Student: What is the target, and where does the binder sit on it?

Tutor: It is a KH domain-containing protein from an Elusimicrobiota bacterium, possibly just one domain of it. The site is a mostly helical face where hydrophobic side chains lie among polar and charged ones. All structures and binding changes discussed here are computational predictions, not experimental observations.

Student: The target sequence is: MNDLISYMISSILGDKNDVNITLVENENELRVQINASSSSKSKLIGRDGKVINSMREYLRAISKKFNKRVYIEINEN

The starting minibinder, 77 residues long, is: DELEDEIYKTFKKLSKAIADGESKSKIKKIYNKLKKLVKKAKKEDPKQSALIKLIAAMMSIYRGMVKSGEPEMLKNN

The predicted pose of the binder on its target:
């Protein structure tokens, strides 16, 4: 899961980026905490929230165990 | 942009089909539609938006999962 999220972020921001990712997962939820600059946060959210929503929907979809609740939180440095 | 909106809509449809466990044939149909739309978007704007970059990455992940028959990226490392 961590490698997947890192890959998605690198696709948006590039391999040399300023994000720090903390991942917490249990049976019922997946919580992704991202620390990023204001500029990187803006790109990760995208116009009308489409980028972050796409990421959330995809992570939910590929979790075969159950439709876990997916929380993505982006904090500014 | 109407093309980005269509890509976003099609990606959501793909994600739902994966989550619902739809047939490989149906998922492949949606995947191919999305691939064509993304290819068109790359031609129209060589500087790809964050949304297009993310969706292309997630399509690559899904293709790798289908080849292995296992969503290994869903496992915690």

How do they meet?

Tutor: Binder helix 3 lies against target residues including Leu4, Tyr7, Met8, Ile12, Met55 and Tyr58. Helix 1 runs along the target from Lys50 to Ala61, and helix 4 reaches target Met1 and Ile62. Each step alters the parent, meaning the best design so far, and is judged against it.

Student: What does E4L + A57F do?

Tutor: It is predicted to be harmful. Binder position 4, in helix 1, has no stable target contact with either side chain. In helix 3, Ala57 rests on target Tyr7, while phenylalanine also reaches Leu4 and Met8. Binder Asp5 gains a salt bridge to target Arg47, but the binder's Leu54 and Ile61 lose some packing, and Met58 loses its backbone hydrogen bond to target Tyr58. The ring may crowd its neighbors, though neither change is tested alone.

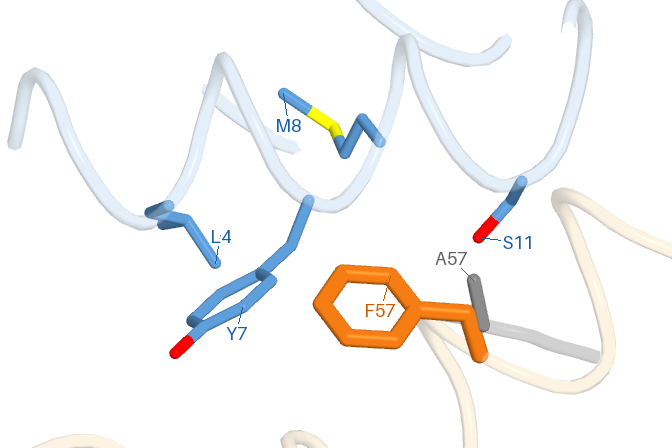
A57F beside target Leu4, Tyr7, Met8 and Ser11, with the old side chain gray, the new one orange and target residues blue. Dashes in these pictures mark polar contacts in a single prediction; the discussion ignores those that don't recur across predictions.

Student: And S15A + A19G, in helix 1?

Tutor: The modelled interface improves, and this becomes the parent. Ser15 grazes target Glu57, Tyr58 and Ala61; alanine grazes only Glu57 and Ala61. Glycine at 19 lightens the contact that alanine makes with target Ala61. Alanine generally suits a helix better than serine, but the contacts do not explain the gain or show which change supplies it.

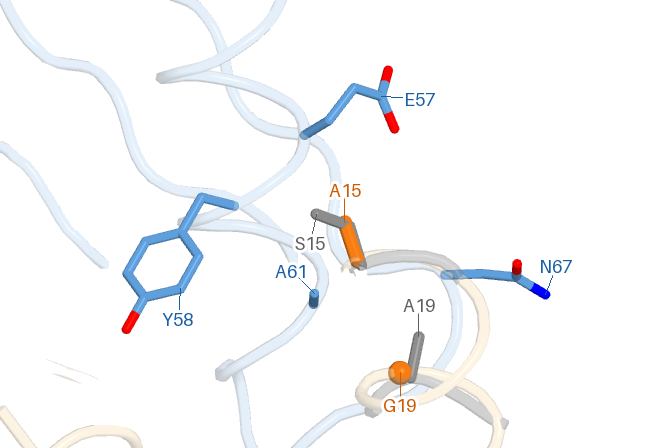
S15A + A19G with target Glu57, Tyr58, Ala61 and Asn67.

Student: How about K75L, in helix 4?

Tutor: It is predicted to be harmless but no help, so the parent stays. Lysine lies against target Lys64, whereas leucine lies against Ile62, apparently an even trade.

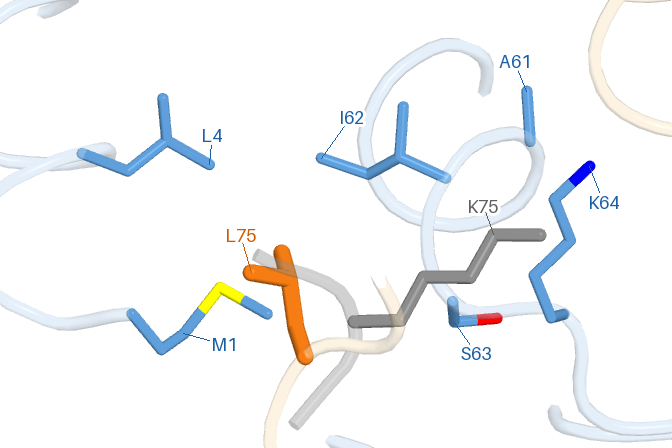
K75L with target residues including Ile62 and Lys64.

Student: What happens with Y8A, in helix 1?

Tutor: The calculation disfavors it. Tyr8 leans on target Lys50, and alanine makes no lasting contact. Binder Lys12 and Asp20 pick up target Glu57 and Lys64, but binder Ile18 leaves Ala61, and Met58 loses its Ser54 contact and its hydrogen bond to Tyr58. A ring can cover lysine's hydrocarbon stem, which may help seat this helix.

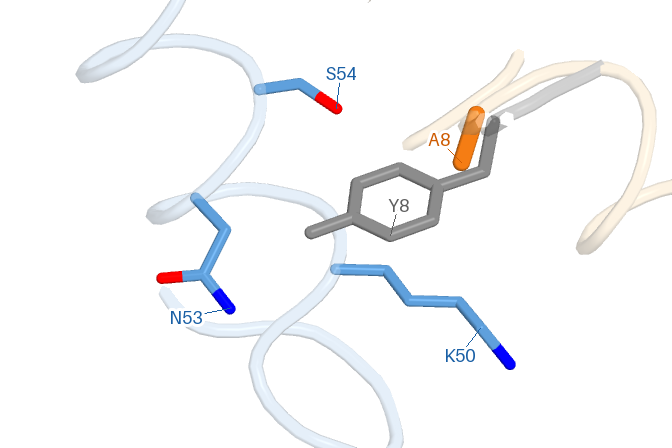
Y8A near target Lys50, Asn53 and Ser54.

Student: What about F11L + K75E?

Tutor: That gives a poorer predicted binder. Phe11, in helix 1, covers target Ser54 and Tyr58; leucine keeps only Ser54. Glu75 gives up the contact with target Lys64. Binder Ala57 and Ile61 gain target Met8, but Tyr62 loses its backbone hydrogen bond to Tyr58. Losing the aromatic ring is a plausible cause, although the charge reversal at 75 could contribute.

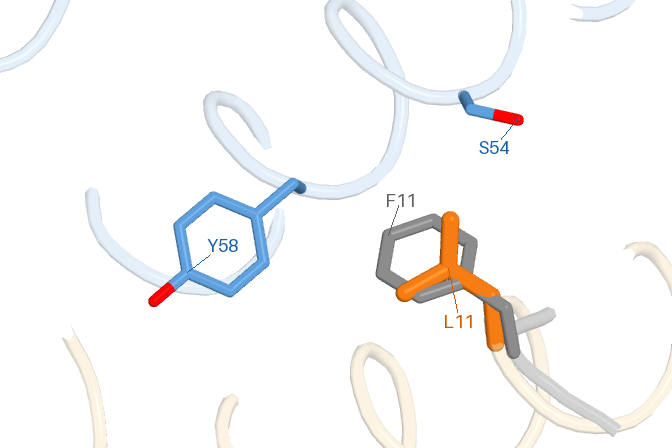
F11L beside target Ser54 and Tyr58.

Student: How does L54Y fare, in helix 3?

Tutor: The modelled interface deteriorates sharply. Leu54 fits among target Met8, Ile12, Val51 and Met55. Tyrosine trades Val51 for Ser54, and the binder shifts, with its Met58 and Ile61 losing interactions with target Tyr58. This hydrophobic patch probably lacks room for a large ring with a polar tip.

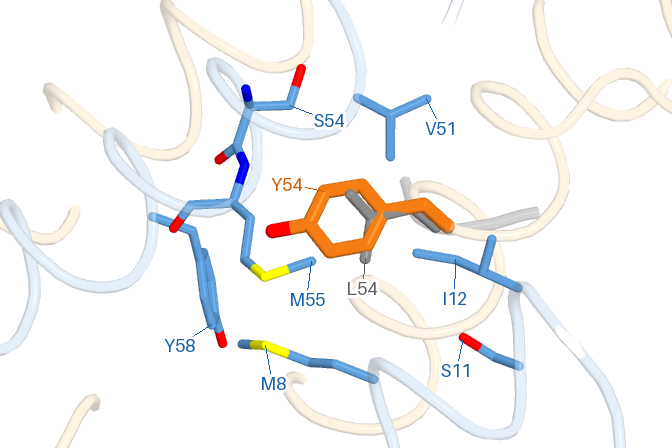
L54Y among target residues including Met8, Ile12, Val51, Ser54 and Met55.

Student: And K75I?

Tutor: Predicted binding is about the same, and the parent is kept. Isoleucine loses lysine's contact with target Lys64 and finds no stable replacement, suggesting that this contact contributes little.

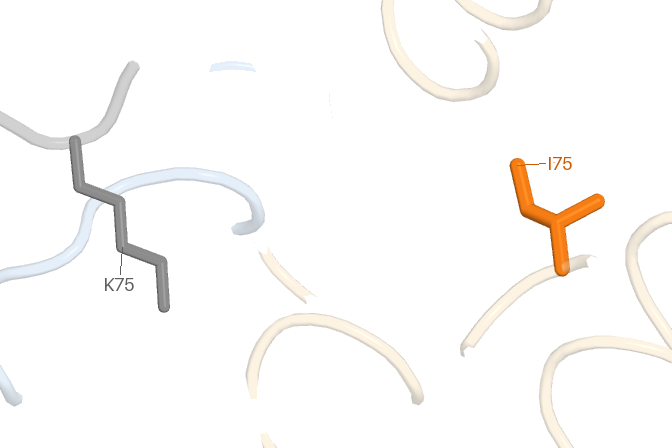
K75I, with the old binder laid onto the new pose and no target residue close enough to draw.

Student: What comes of K53A + A57Q, both in helix 3?

Tutor: The pair is disfavored by the calculation. Lys53 rests against target Ser11, which alanine only brushes. Gln57 keeps target Tyr7 and adds Ser11. Elsewhere, binder Ala50 gains target Ile12, while Ile61 loses Tyr58. Both larger residues tried at 57 accompany a setback, so a small one may fit best, but each comes with a second change.

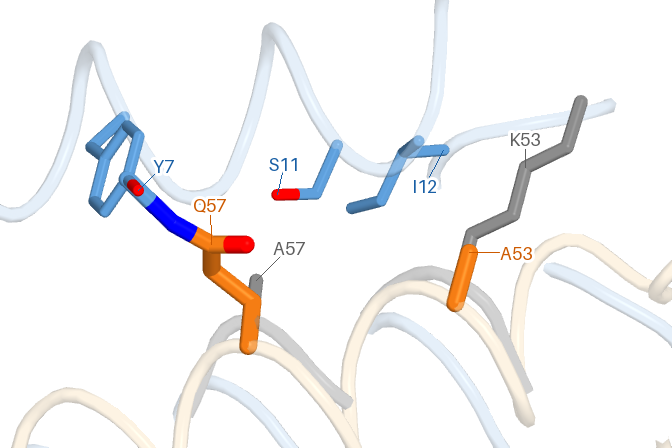
K53A + A57Q with target Tyr7, Ser11 and Ile12.

Student: What does F11H + A15R do?

Tutor: It is predicted to be very harmful. Where Phe11 covers target Ser54 and Tyr58, histidine just skims Ser54. Arg15 presses against target Glu57 and Tyr58, replacing alanine's light contacts. Although binder Ala57 and Tyr62 gain interactions, Ile18 loses target Ala61, and Met58 loses Met8 and Ser54. A more polar ring and a bulky neighbor may together unsettle the packing; their shares cannot be separated.

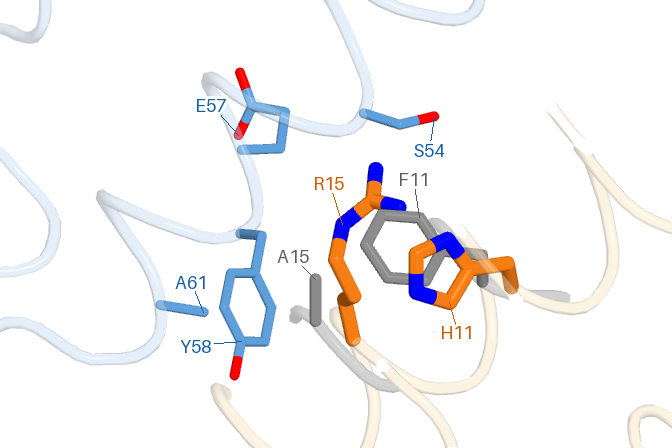
F11H + A15R with target Ser54, Glu57, Tyr58 and Ala61.

Student: And Y8F?

Tutor: This is a poorer predicted binder than the parent. Phenylalanine keeps target Lys50 and adds Asn53, while binder Ile61 loses target Tyr58. Since both alanine and phenylalanine fall short, tyrosine's hydroxyl may matter, though these contacts do not show how.

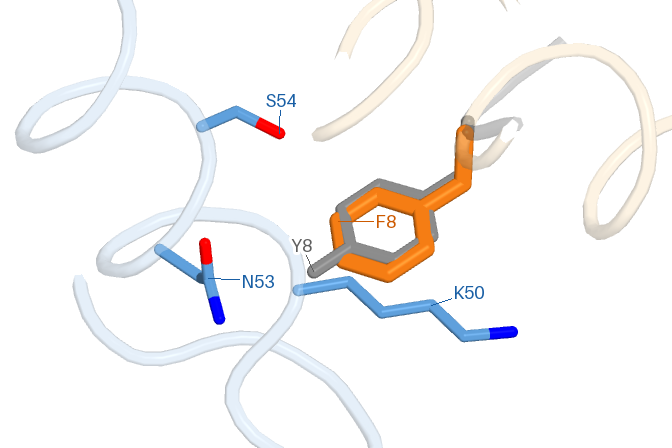
Y8F near target Lys50, Asn53 and Ser54.

Student: What about M58I, in helix 3?

Tutor: It is predicted to be helpful and is carried forward. Isoleucine retains target Met8 and Tyr58 but drops methionine's Ser54 contact and backbone hydrogen bond to Tyr58. Binder Phe11 and Tyr62 also lose interactions with that tyrosine, while Asp20 gains a salt bridge to target Lys64. Perhaps a less flexible hydrophobic side chain costs less to hold in place; the contacts alone do not account for the gain.

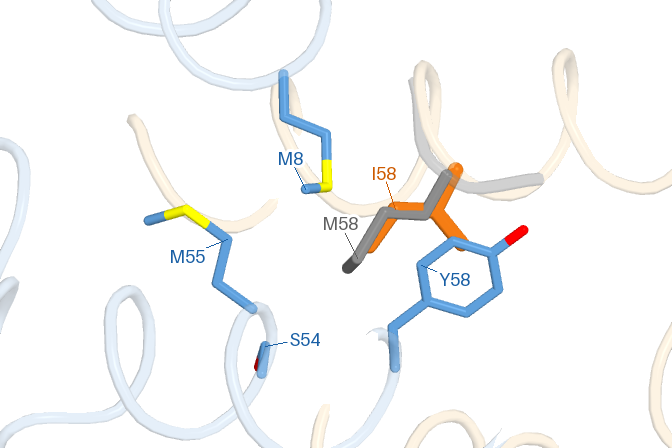
M58I among target Met8, Ser54, Met55 and Tyr58.

Student: How does L54V turn out?

Tutor: The calculation favors it, making it the new parent. In the outgoing parent, leucine touches target Met8, Ile12, Val51, Ser54 and Met55; valine keeps Ile12, Val51 and Met55. Meanwhile binder Ile58 gains target Ser54, and Tyr62 settles against Tyr58. A smaller hydrophobic residue may let the helix sit more snugly, which also fits the result with tyrosine here.

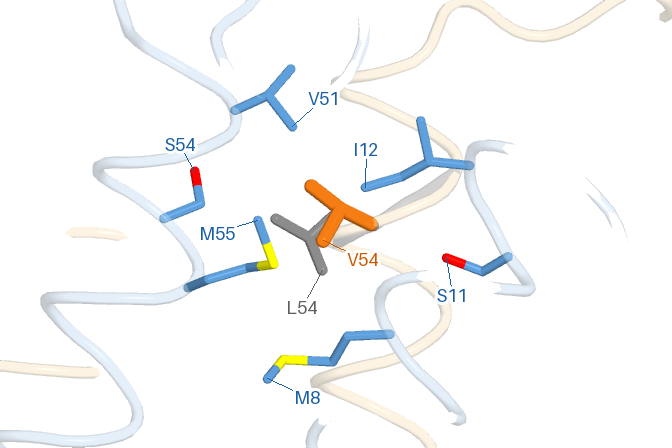
L54V among target Met8, Ser11, Ile12, Val51, Ser54 and Met55.

Student: What follows from E2K + I61H?

Tutor: The modelled interface improves, and both changes join the parent. Position 2, in helix 1, has no stable target contact before or after. In helix 3, Ile61 touches target Leu4, Tyr7 and Tyr58; histidine lets go of Tyr7, keeps the others and hydrogen-bonds to Tyr58. Binder Tyr8 also gains a hydrogen bond to target Asn53, and Val54 reaches Met8. A ring that both packs and hydrogen-bonds is a plausible explanation, but this step does not isolate it.

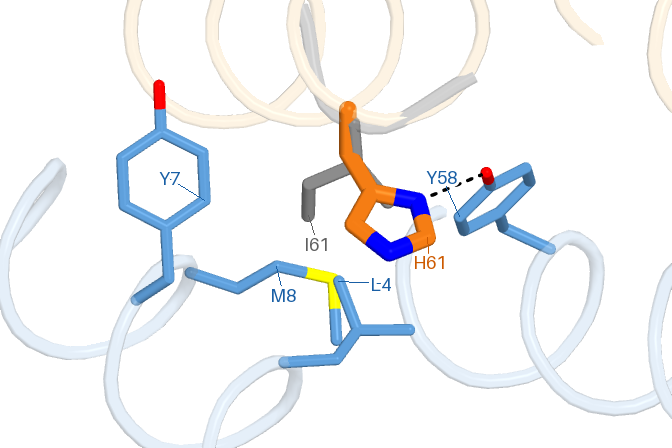
I61H beside target Leu4, Tyr7, Met8 and Tyr58.

Student: And M73D, in helix 4?

Tutor: The calculation is indifferent, so the parent stands. Met73 contacts target Met1 and Leu4 in the starting design, but has no persistent partner in this parent. Aspartate has none either.

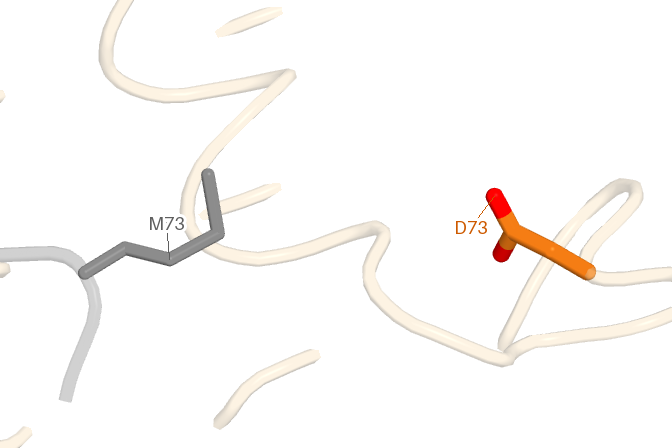
M73D, with the old binder superimposed on the new pose and no target residue near enough to show.

Student: What about K35D + E72D?

Tutor: The pair is predicted to be harmless, but is not adopted. Position 35 in helix 2 and position 72 in helix 4 make no lasting target contact either way, which may be why even a charge reversal is tolerated.

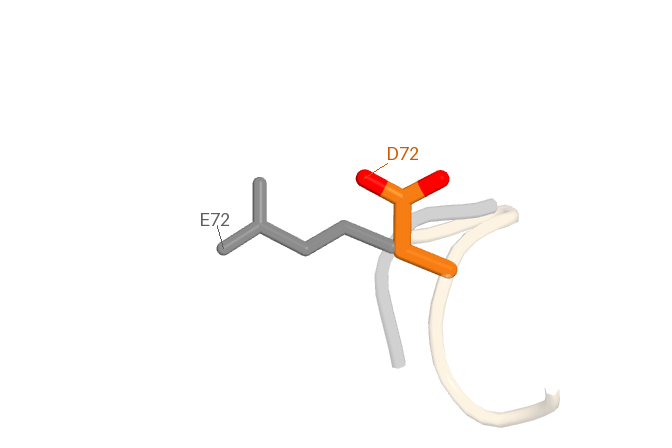
E72D, with no target residue within drawing range.

Student: And E72D alone?

Tutor: Predicted binding hardly moves, and the parent remains. Glutamate has no stable contact, and aspartate only brushes target Phe66, apparently too lightly to matter.

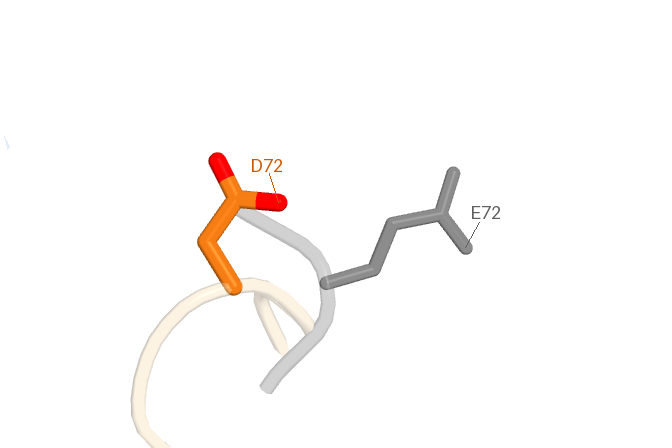
The E72D change, with no target residue close enough to appear.

Student: What does K35D + M73D give?

Tutor: An about equally good predicted binder, which does not replace the parent. Neither position engages the target before or after, so the added negative charge seems to lie outside the working interface.

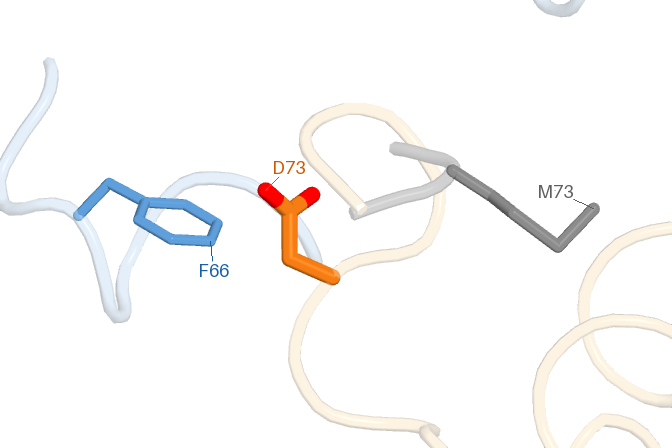
M73D and target Phe66, with the old binder laid onto the new pose.

Student: How about L74N, in helix 4?

Tutor: It is predicted to be neutral and is left out. Leu74 no longer holds its starting contacts with target Met1, Ile62 and Ser63, and asparagine forms none that last. The hydrogen bond from binder Tyr8 to target Asn53 disappears without evident cost, so that bond alone may not explain the preference for tyrosine.

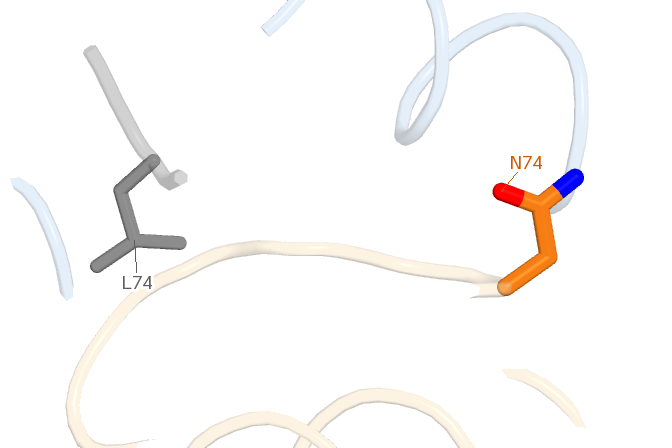
L74N, with the old binder overlaid on the new pose and no target residue near enough to draw.

Student: Which design is best overall?

Tutor: The one carrying E2K + S15A + A19G + L54V + M58I + I61H. It is a far better predicted binder than the start, and its interface is modelled with confidence. Its sequence is: DKLEDEIYKTFKKLAKAIGDGESKSKIKKIYNKLKKLVKKAKKEDPKQSALIKVIAAIMSHYRGMVKSGEPEMLKNN

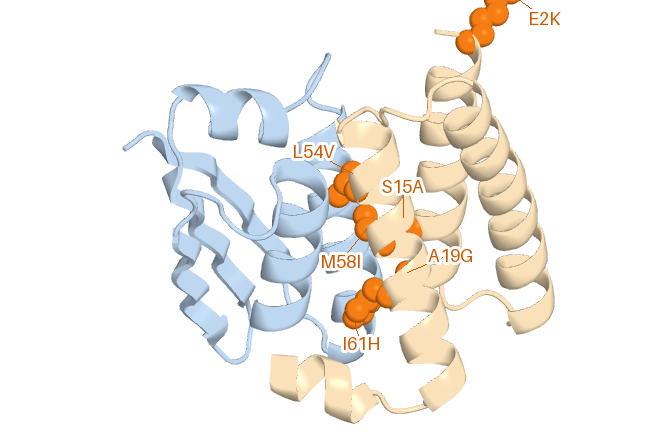
The whole final complex, with the target pale blue, the binder pale orange and side chains that differ from the start as orange spheres.

Student: So what does this target want from a binder?

Tutor: On helix 3, the predictions favor compact hydrophobic side chains: Val54 against target Met8, Ile12, Val51 and Met55, Ile58 against Met8, Ser54 and Tyr58, and probably a small Ala57 against Tyr7. Target Tyr58 also takes packing from binder Tyr62 and a hydrogen bond from His61, which is favored as part of a pair.

On helix 1, they favor Tyr8 against target Lys50 and Asn53. Paired changes also support keeping Phe11 by target Ser54, with small residues at 15 and 19. Acidic side chains flank this row in the final model, binder Asp5 pairing with target Arg47 and Lys50, and Asp20 with Lys64, though neither is tested directly.

The predictions argue against a bulky ring at binder position 54 and against alanine or phenylalanine at 8. Less certainly, they discourage enlarging 15 or 57 and replacing Phe11. Changes confined to helices 2 and 4 make little predicted difference, so the fit of helices 1 and 3 appears to matter most.